# An antibody Fv against a bacterial nuclease

A tryptophan in a loop of the target, a nuclease from an Actinomycetota bacterium, was the landmark of this site, and the starting antibody gathered its heavy-chain CDRs around it. All structures and outcomes described here were computed, and none was measured in an experiment.

Target sequence: MMTKASAGLLMPSESDSPFTTFTWTGAARRPLTTARLLELTGHTPDTVVEVVDLQHFFRNVAYRQPWHDRQQARDVRKFERLLRVIERHLTDVQVYRVGTVRIDAYLVGRCGNDLTGLQTVLIET

Starting Fv: VH: QVQLVESGGGVVQPGRSLRLSCASSGFTSSKYLAHWVRQPPGKGLEWVAFINPKGNVKYYSDSVKGRFTISRDNSKNTVYLQMNSLRAEDTALYYCARMRYSPFSPNEKSYWGQGTLVTVSS VL: EIVLTQSPSSLSASVQDRVTITCRASQVVRFFLAWFQQKPGKAPKLLIYAASYLQSGVPSRFRGSGSGTDFTLTISSLQPEDFATYYCQQYAAAPFTFGGGTKVDIK

Predicted complex (target, then binder):
């Protein structure tokens, strides 16, 4: 469901990036700390992590806004659908922005005993 | 660092034209939207015009529609405001503001210039 | 056009007072609301974006709240450097209007 909803959709930044799905089997049995997030994702323990909520992460793409160009305006419906699919299938969703300049963004939610969600890349220079 | 400098203001008679410039350095101009915001002496802020990063979406306040044109040249890191048919009520300090609304960047990328004064009087 | 009504238009307060400024929109703006601080002779400075998110480098005594049409800027303990005029701005729809401003004077 999330794979289909995100297919062909690019998260805009200085270089637009696709979404990919992930599952960390059994990982929801303990609270997710930033240290554990870094371990699960293969980042060094001193990597900067910023946590934001799902609505804030999508604030510029999932709501029609006057500054949108024609492509951004067309993509709003796709991002709205992606948000609905995420919210339907996952609980307690948080977005982990890992790193600086090149930011790996992990949209992590709970599905039973598993942590699962989407990842993308943001370029911020 | 980041620099943002407005220029082109001055004293002109009603009906004349001025072109304001907003030159920037220290950031990638083509990633930033821009506003012109004016402030008449002793008064509040009034939004004037908007241009998106690509330059293909523009908006104007009703008070300037048809008289003012916002434009940009990203190769020169510059945003412009062409002001035609100037009126006394256009007298103000004109600010250029550059902003980036990125889903993954704090809005720390909000830059304002010092303003350039436009005085329209006979 | 979305009209933003700020209240009060001016106020006087002492250092360490709690100050509250309101901004009411004539139409729903969701969370597309920003707060600016302007000191005399200076350009406006962004304090709060998306109604409640603190801009980098802004002291934590500043807090934005509200959504939809009713918004509040709170300064939890007023400092001497907070003497300024404060403006809200909506960016939900063009024209991207400002509120009329609130001048904060320190007694």
């Amino acid at each position: 469901m999330m794979t289909k909803a995100s297919a062909g959709l690019l998260m805009p930044s200085e270089s637009d990036s696709p979404f990919t799905t992930f599952t960390w089997t059994g990982a929801a049995r303990r609270p997710l700390t930033t240290a554990r997030l870094l371990e699960l994702t293969g980042h060094t323990p001193d990597t900067v992590v910023e946590v934001v909520d799902l609505q804030h992460f999508f604030r510029n793409v999932a709501y029609r806004q006057p500054w949108h160009d024609r492509q951004q305006a067309r993509d709003v419906r796709k991002f709205e659908r992606l948000l609905r699919v995420i919210e339907r299938h996952l609980t307690d969703v948080q977005v982990y922005r890992v790193g600086t300049v090149r930011i790996d963004a992990y949209l992590v939610g709970r599905c039973g005993n598993d942590l699962t969600g989407l990842q993308t890349v943001l370029i911020e220079t | 660092q980041v620099q943002l400098v407005e220029s082109g203001g001055g004293v002109v008679q009603p009906g004349r034209s001025l072109r304001l410039s907003c030159a920037s350095s220290g950031f990638t101009s083509s990633k930033y939207l821009a506003h012109w915001v004016r402030q008449p002496p002793g008064k509040g802020l009034e939004w004037v015009a908007f241009i998106n990063p690509k330059g293909n979406v523009k908006y104007y306040s009703d008070s300037v529609k048809g008289r003012f044109t916002i434009s940009r040249d990203n190769s020169k890191n510059t945003v412009y405001l062409q002001m035609n048919s100037l009126r006394a009520e256009d007298t103000a300090l004109y600010y250029c503001a550059r902003m980036r609304y990125s889903p993954f960047s704090p809005n720390e990328k909000s830059y304002w210039g010092q303003g350039t004064l436009v005085t329209v009087s006979s | 056009e979305i009209v933003l009504t700020q209240s009060p238009s001016s106020l006087s307060a002492s250092v360490q007072d709690r100050v509250t400024i309101t901004c009411r929109a004539s139409q729903v703006v969701r969370f597309f609301l920003a707060w600016f601080q302007q000191k005399p002779g200076k350009a406006p400075k962004l304090l709060i974006y998306a109604a409640s998110y603190l801009q980098s480098g802004v002291p934590s005594r500043f807090r934005g709240s509200g959504s939809g049409t009713d918004f509040t800027l709170t300064i939890s303990s007023l400092q001497p450097e907070d003497f300024a005029t404060y403006y809200c701005q909506q960016y939900a729809a063009a024209p991207f209007t400002f509120g009329g401003g609130t001048k904060v004077d320190i007694k």

Antibody residues carry H: or L: for the heavy or light chain and are numbered sequentially along each, while target residues have no prefix. At the start, H:Leu33, H:Phe50 and H:Tyr101 packed against that tryptophan, Trp67. CDR-H3 ran past Arg59 and Asn60 toward Leu122 and Glu124, and the light chain covered His56, Tyr63 and Pro66. Each variant was made from the working design, the best one up to that point, and compared with it.

## His56 and the base of CDR-H3

L:Y53S replaced a CDR-L2 tyrosine that lay against His56 on a target helix. The variant ranked worse. Serine hardly reached the histidine, and H:Ser105 lost its contacts with Arg59 and Glu124. The ring probably supplied a packing surface that so short a side chain could not.

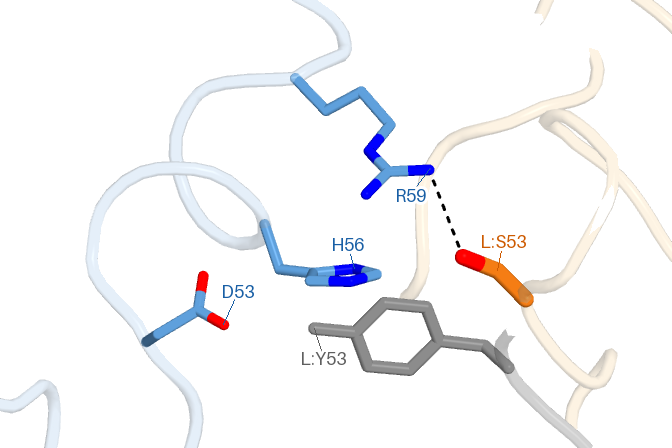
The L:Y53S site, with the old side chain in gray, the new one in orange, and target residues Asp53, His56 and Arg59 in blue. Only one of the repeated predictions is pictured each time, with dashes for its possible hydrogen bonds; the description keeps to bonds found in a majority of the models.

H:E108P put proline in place of a CDR-H3 glutamate that had no consistent contact with the target. The mutation was predicted to diminish binding. No reliable pose emerged, so the cause was uncertain, though proline restricts the backbone and may have distorted the loop.

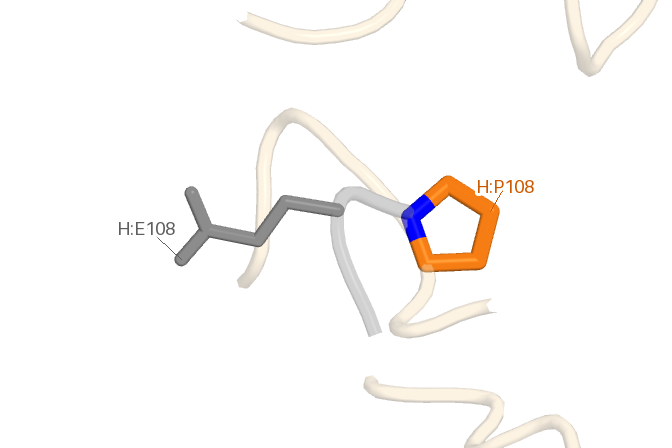
H:E108P laid onto the working design's pose, with no target residue near enough to draw.

## CDR-H2 beside Trp67

H:Asn52 only grazed Trp67 and Asp69, and H:N52Y gave it a large aromatic ring. By the model, this variant was far less likely to bind. It could not be placed with confidence, but a lack of room beside the tryptophan loop was a plausible cause.

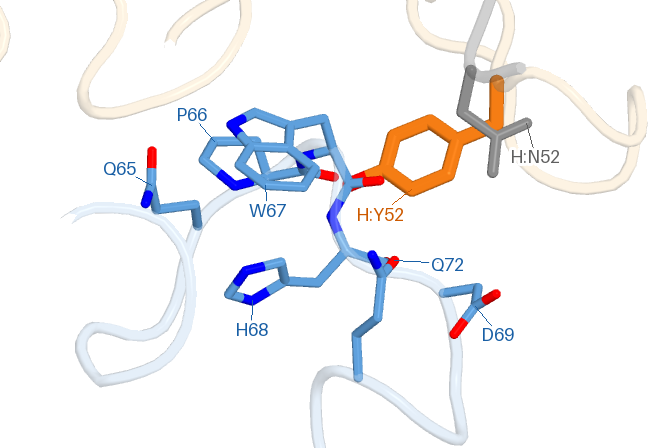
H:N52Y superimposed on the working design's pose, near Pro66, Trp67, His68 and Asp69.

H:N52K exchanged the same lightly touching asparagine for a long, positively charged side chain. It ranked far worse, again without a trustworthy pose. Lysine might have paired with Asp69, yet it fared like tyrosine, suggesting that this position needed the compact size or hydrogen-bonding pattern of asparagine.

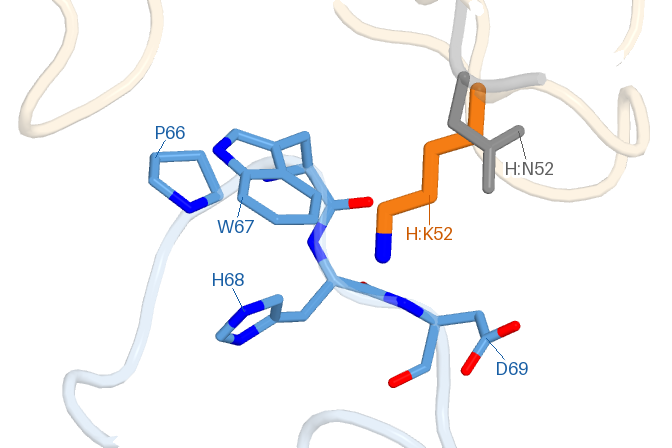
H:N52K laid onto the working design's pose beside Pro66, Trp67, His68 and Asp69.

## The CDR-H3 tip and the light-chain framework

H:F104Y added a hydroxyl to a residue that packed on Leu122 and made a backbone hydrogen bond to Arg97. The ranking was essentially unchanged, and phenylalanine stayed. Tyrosine rested against Ser13, Leu122 and Glu124 and hydrogen-bonded to Glu14, but the Arg97 bond disappeared, as did the bond from H:Pro103 to Arg59. With the ring preserved, gains and losses apparently cancelled.

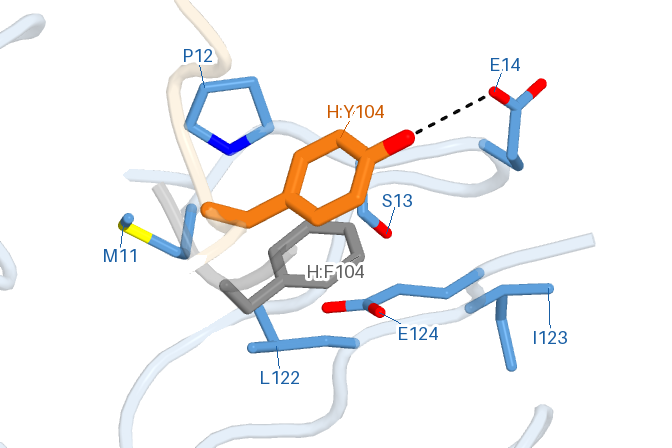
H:F104Y among target residues including Ser13, Glu14, Leu122 and Glu124.

In the framework, L:Tyr49 packed against His56, and L:Y49R turned it into arginine. The model made this variant less likely to bind and gave no dependable pose. A positive charge near Arg59 could have been unfavorable, as could the loss of the tyrosine's fit.

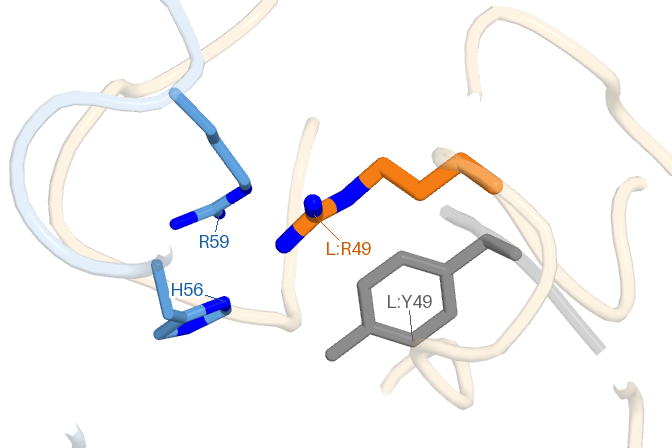
L:Y49R shown with His56 and Arg59.

L:Y49W offered His56 a larger aromatic partner in place of that tyrosine. Predicted binding diminished sharply, and the pose was again unresolved. Taken with the arginine result, this suggested that tyrosine's particular shape or hydroxyl mattered, and that aromatic character alone was insufficient.

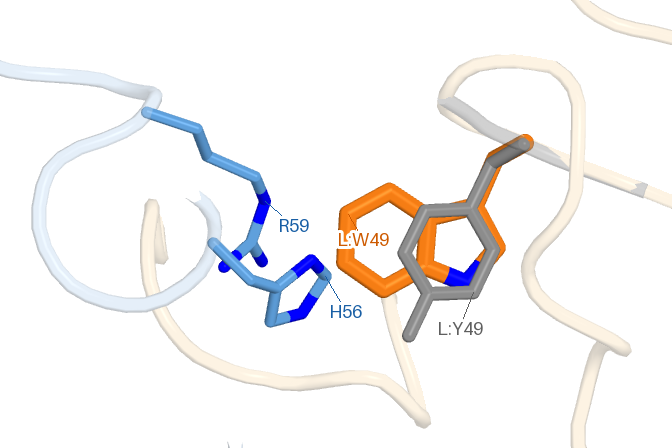
L:Y49W overlaid on the working design's pose, next to His56 and Arg59.

## CDR-H3 and the target's glutamates

H:R100H removed an arginine that both packed on Glu14 and formed a salt bridge with it. The variant ranked about level with the working design and was not kept. Histidine only brushed Glu14, so the salt bridge seemed to contribute little, as often happens when water competes for the charges.

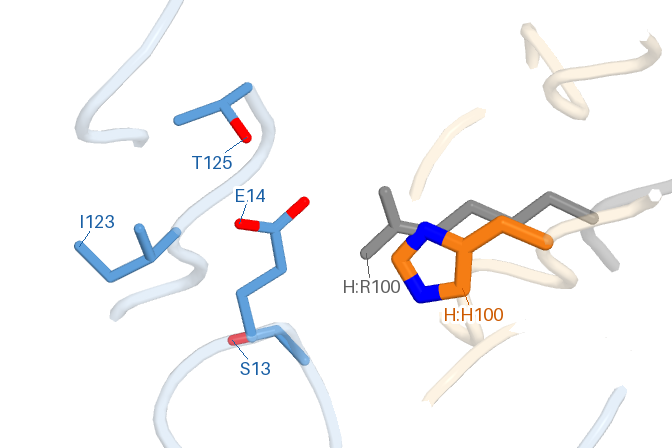
H:R100H with Ser13, Glu14, Ile123 and Thr125.

H:N107H changed an asparagine that had no steady partner on the target. This mutation was predicted to boost binding and entered the working design. Histidine packed against Glu50 and hydrogen-bonded to it, while H:Phe104 picked up Pro12, Val61 and Phe79. H:Ser102 and H:Pro103 gave up their backbone bonds to Arg59. The longer reach to Glu50, the reseated loop tip, or both may have outweighed that loss.

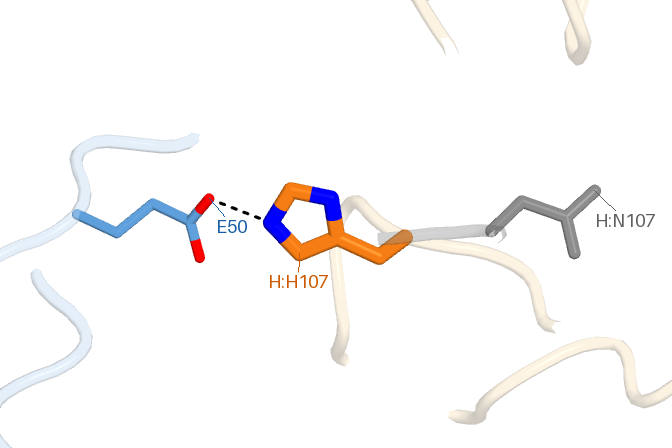
H:N107H beside Glu50.

H:S105D introduced a carboxylate where serine made a backbone hydrogen bond to Arg59. The variant ranked far worse. Aspartate pressed against Glu124, bringing like charges together, and the Arg59 bond was gone. Neighboring H:Pro106 also lost its hold on Val52 and His56. Charge repulsion most likely unsettled this stretch of the loop.

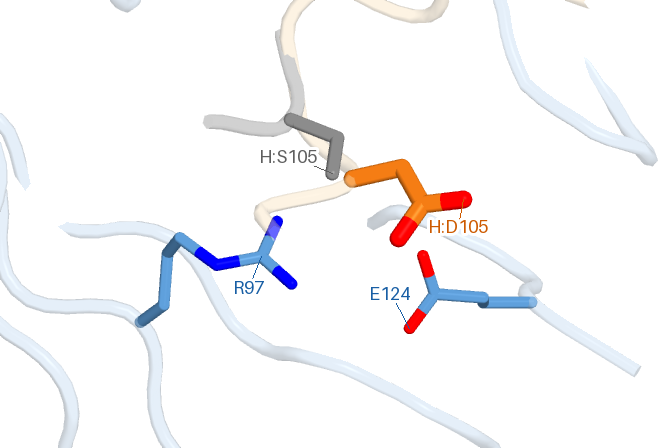
H:S105D with Arg97 and Glu124.

## CDR-L3 at Pro66

L:F96L substituted leucine for a phenylalanine that packed on Pro66. By the model, the variant was more likely to bind, and it became the working design. Leucine itself scarcely touched Pro66, but CDR-H2 changed its grip. H:Phe50 now packed on Pro66, H:Val57 met Trp67, and H:Asn52 hydrogen-bonded to the Trp67 backbone. Meanwhile H:Tyr59 released Pro66, and H:Phe104 left Pro12. The smaller side chain may have let the tryptophan loop settle more favorably against the heavy chain.

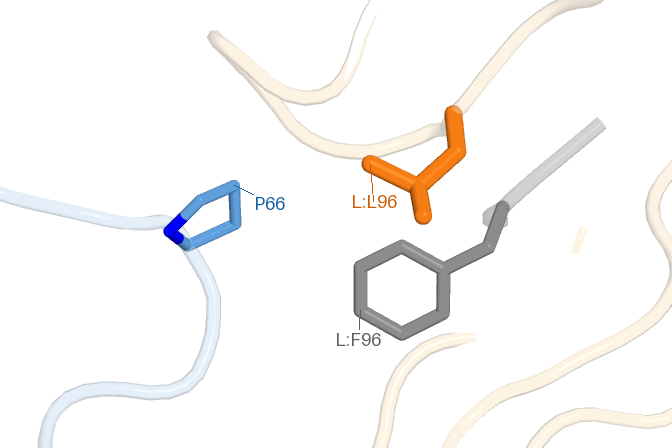
L:F96L next to Pro66.

## CDR-H1 and the CDR-H3 tip

H:Pro103 sat against Pro12 at this stage, and H:P103F replaced it with phenylalanine. The variant ranked worse. The new ring kept Pro12 and also reached Asn60 and Val61, so the contacts did not explain the decline. Proline's rigidity may have been worth more than the added surface.

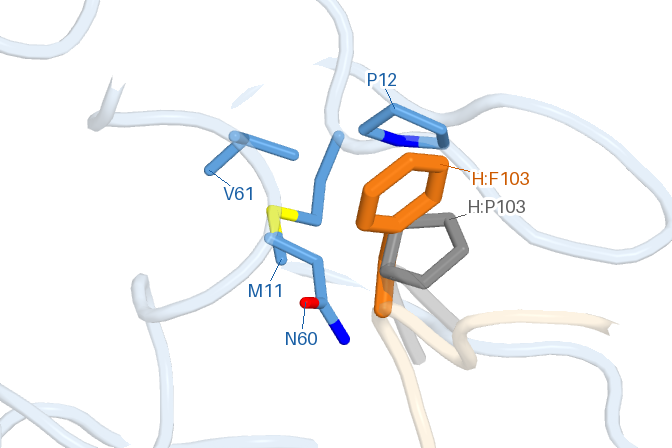
H:P103F with Met11, Pro12, Asn60 and Val61.

H:T28D placed a negative charge in CDR-H1, where threonine made no lasting contact with the target. It ranked better and was carried forward. Aspartate found no steady partner either, and the contact that appeared, L:Tyr49 packing on His56, lay on the other chain. Any benefit was presumably indirect, and the contacts left its source unclear.

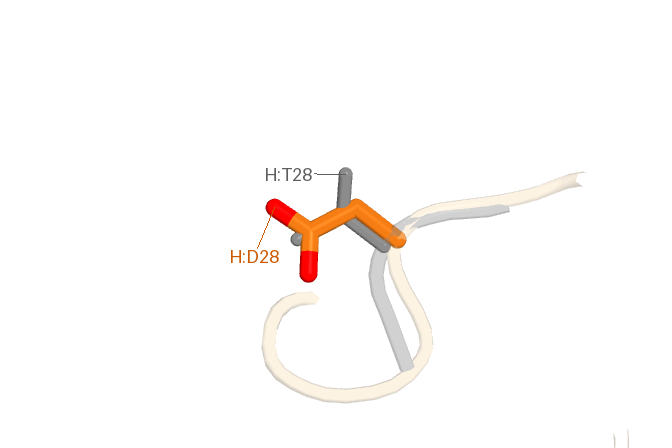
H:T28D, with no target residue close enough to be shown.

H:F104L removed the aromatic ring from a residue that by now packed on Ser13, Glu14, Leu122 and Glu124 and bonded to Arg97 through its backbone. The mutation was predicted to diminish binding. Leucine retained these contacts except for Glu14, and L:Tyr53 lost a hydrogen bond to the His56 backbone, although H:Ser102 and H:Pro103 gained contacts. Since tyrosine had been tolerated earlier, the position seemed to prefer a broad, flat ring.

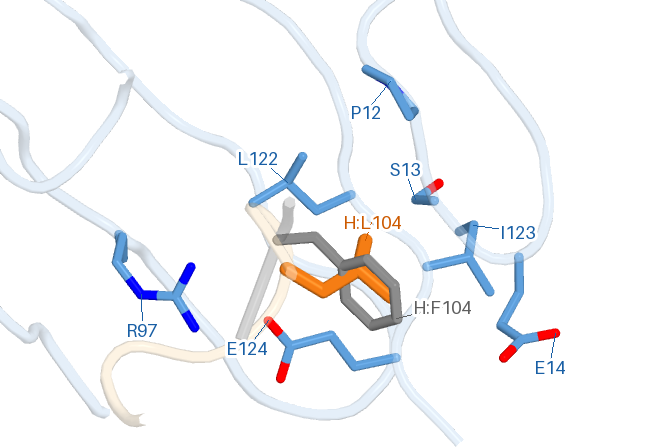
H:F104L among target residues including Ser13, Glu14, Arg97, Leu122 and Glu124.

## The whole interface

The best design combined H:N107H, L:F96L and H:T28D. It ranked far better than the starting Fv, and its interface was predicted with confidence.

Final Fv: VH: QVQLVESGGGVVQPGRSLRLSCASSGFDSSKYLAHWVRQPPGKGLEWVAFINPKGNVKYYSDSVKGRFTISRDNSKNTVYLQMNSLRAEDTALYYCARMRYSPFSPHEKSYWGQGTLVTVSS VL: EIVLTQSPSSLSASVQDRVTITCRASQVVRFFLAWFQQKPGKAPKLLIYAASYLQSGVPSRFRGSGSGTDFTLTISSLQPEDFATYYCQQYAAAPLTFGGGTKVDIK

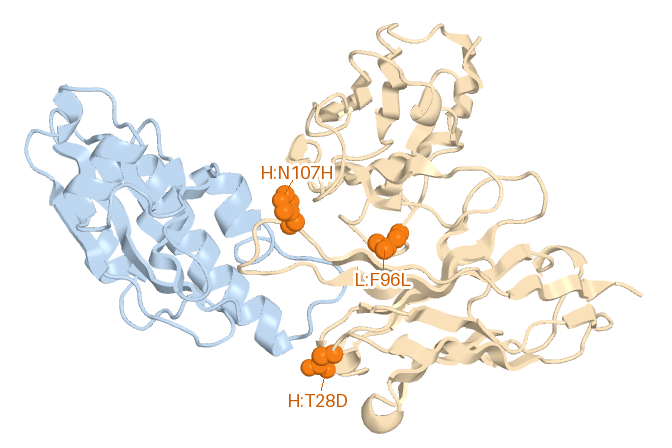
The final complex, with the target in pale blue, the antibody in pale orange, and the side chains that differ from the start as orange spheres.

The predictions favored a hydrophobic cradle for Trp67, built from H:Leu33, H:Phe50, H:Val57, H:Tyr101 and L:Tyr91. Beside it, compact H:Asn52 bonded to the target backbone, H:Lys54 paired with Asp69, and L:Leu96 was preferred to phenylalanine. Along the helix, the model favored L:Tyr49 and L:Tyr53 against His56, while L:Phe31 and L:Phe32 covered Tyr63.

In CDR-H3, the preferred pattern was rigid H:Pro103, aromatic H:Phe104 and small, uncharged H:Ser105. H:Glu108, initially without a partner, ended in a salt bridge with Arg59. H:His107 and, in CDR-H1, H:Asp28 were favored although neither held a steady contact in the final complex, where H:Pro106 packed on Glu50.

The predictions argued against long or bulky replacements for H:Asn52 and L:Tyr49, a negative charge beside Glu124, proline in place of H:Glu108, and the loss of the rings of L:Tyr53 and H:Phe104.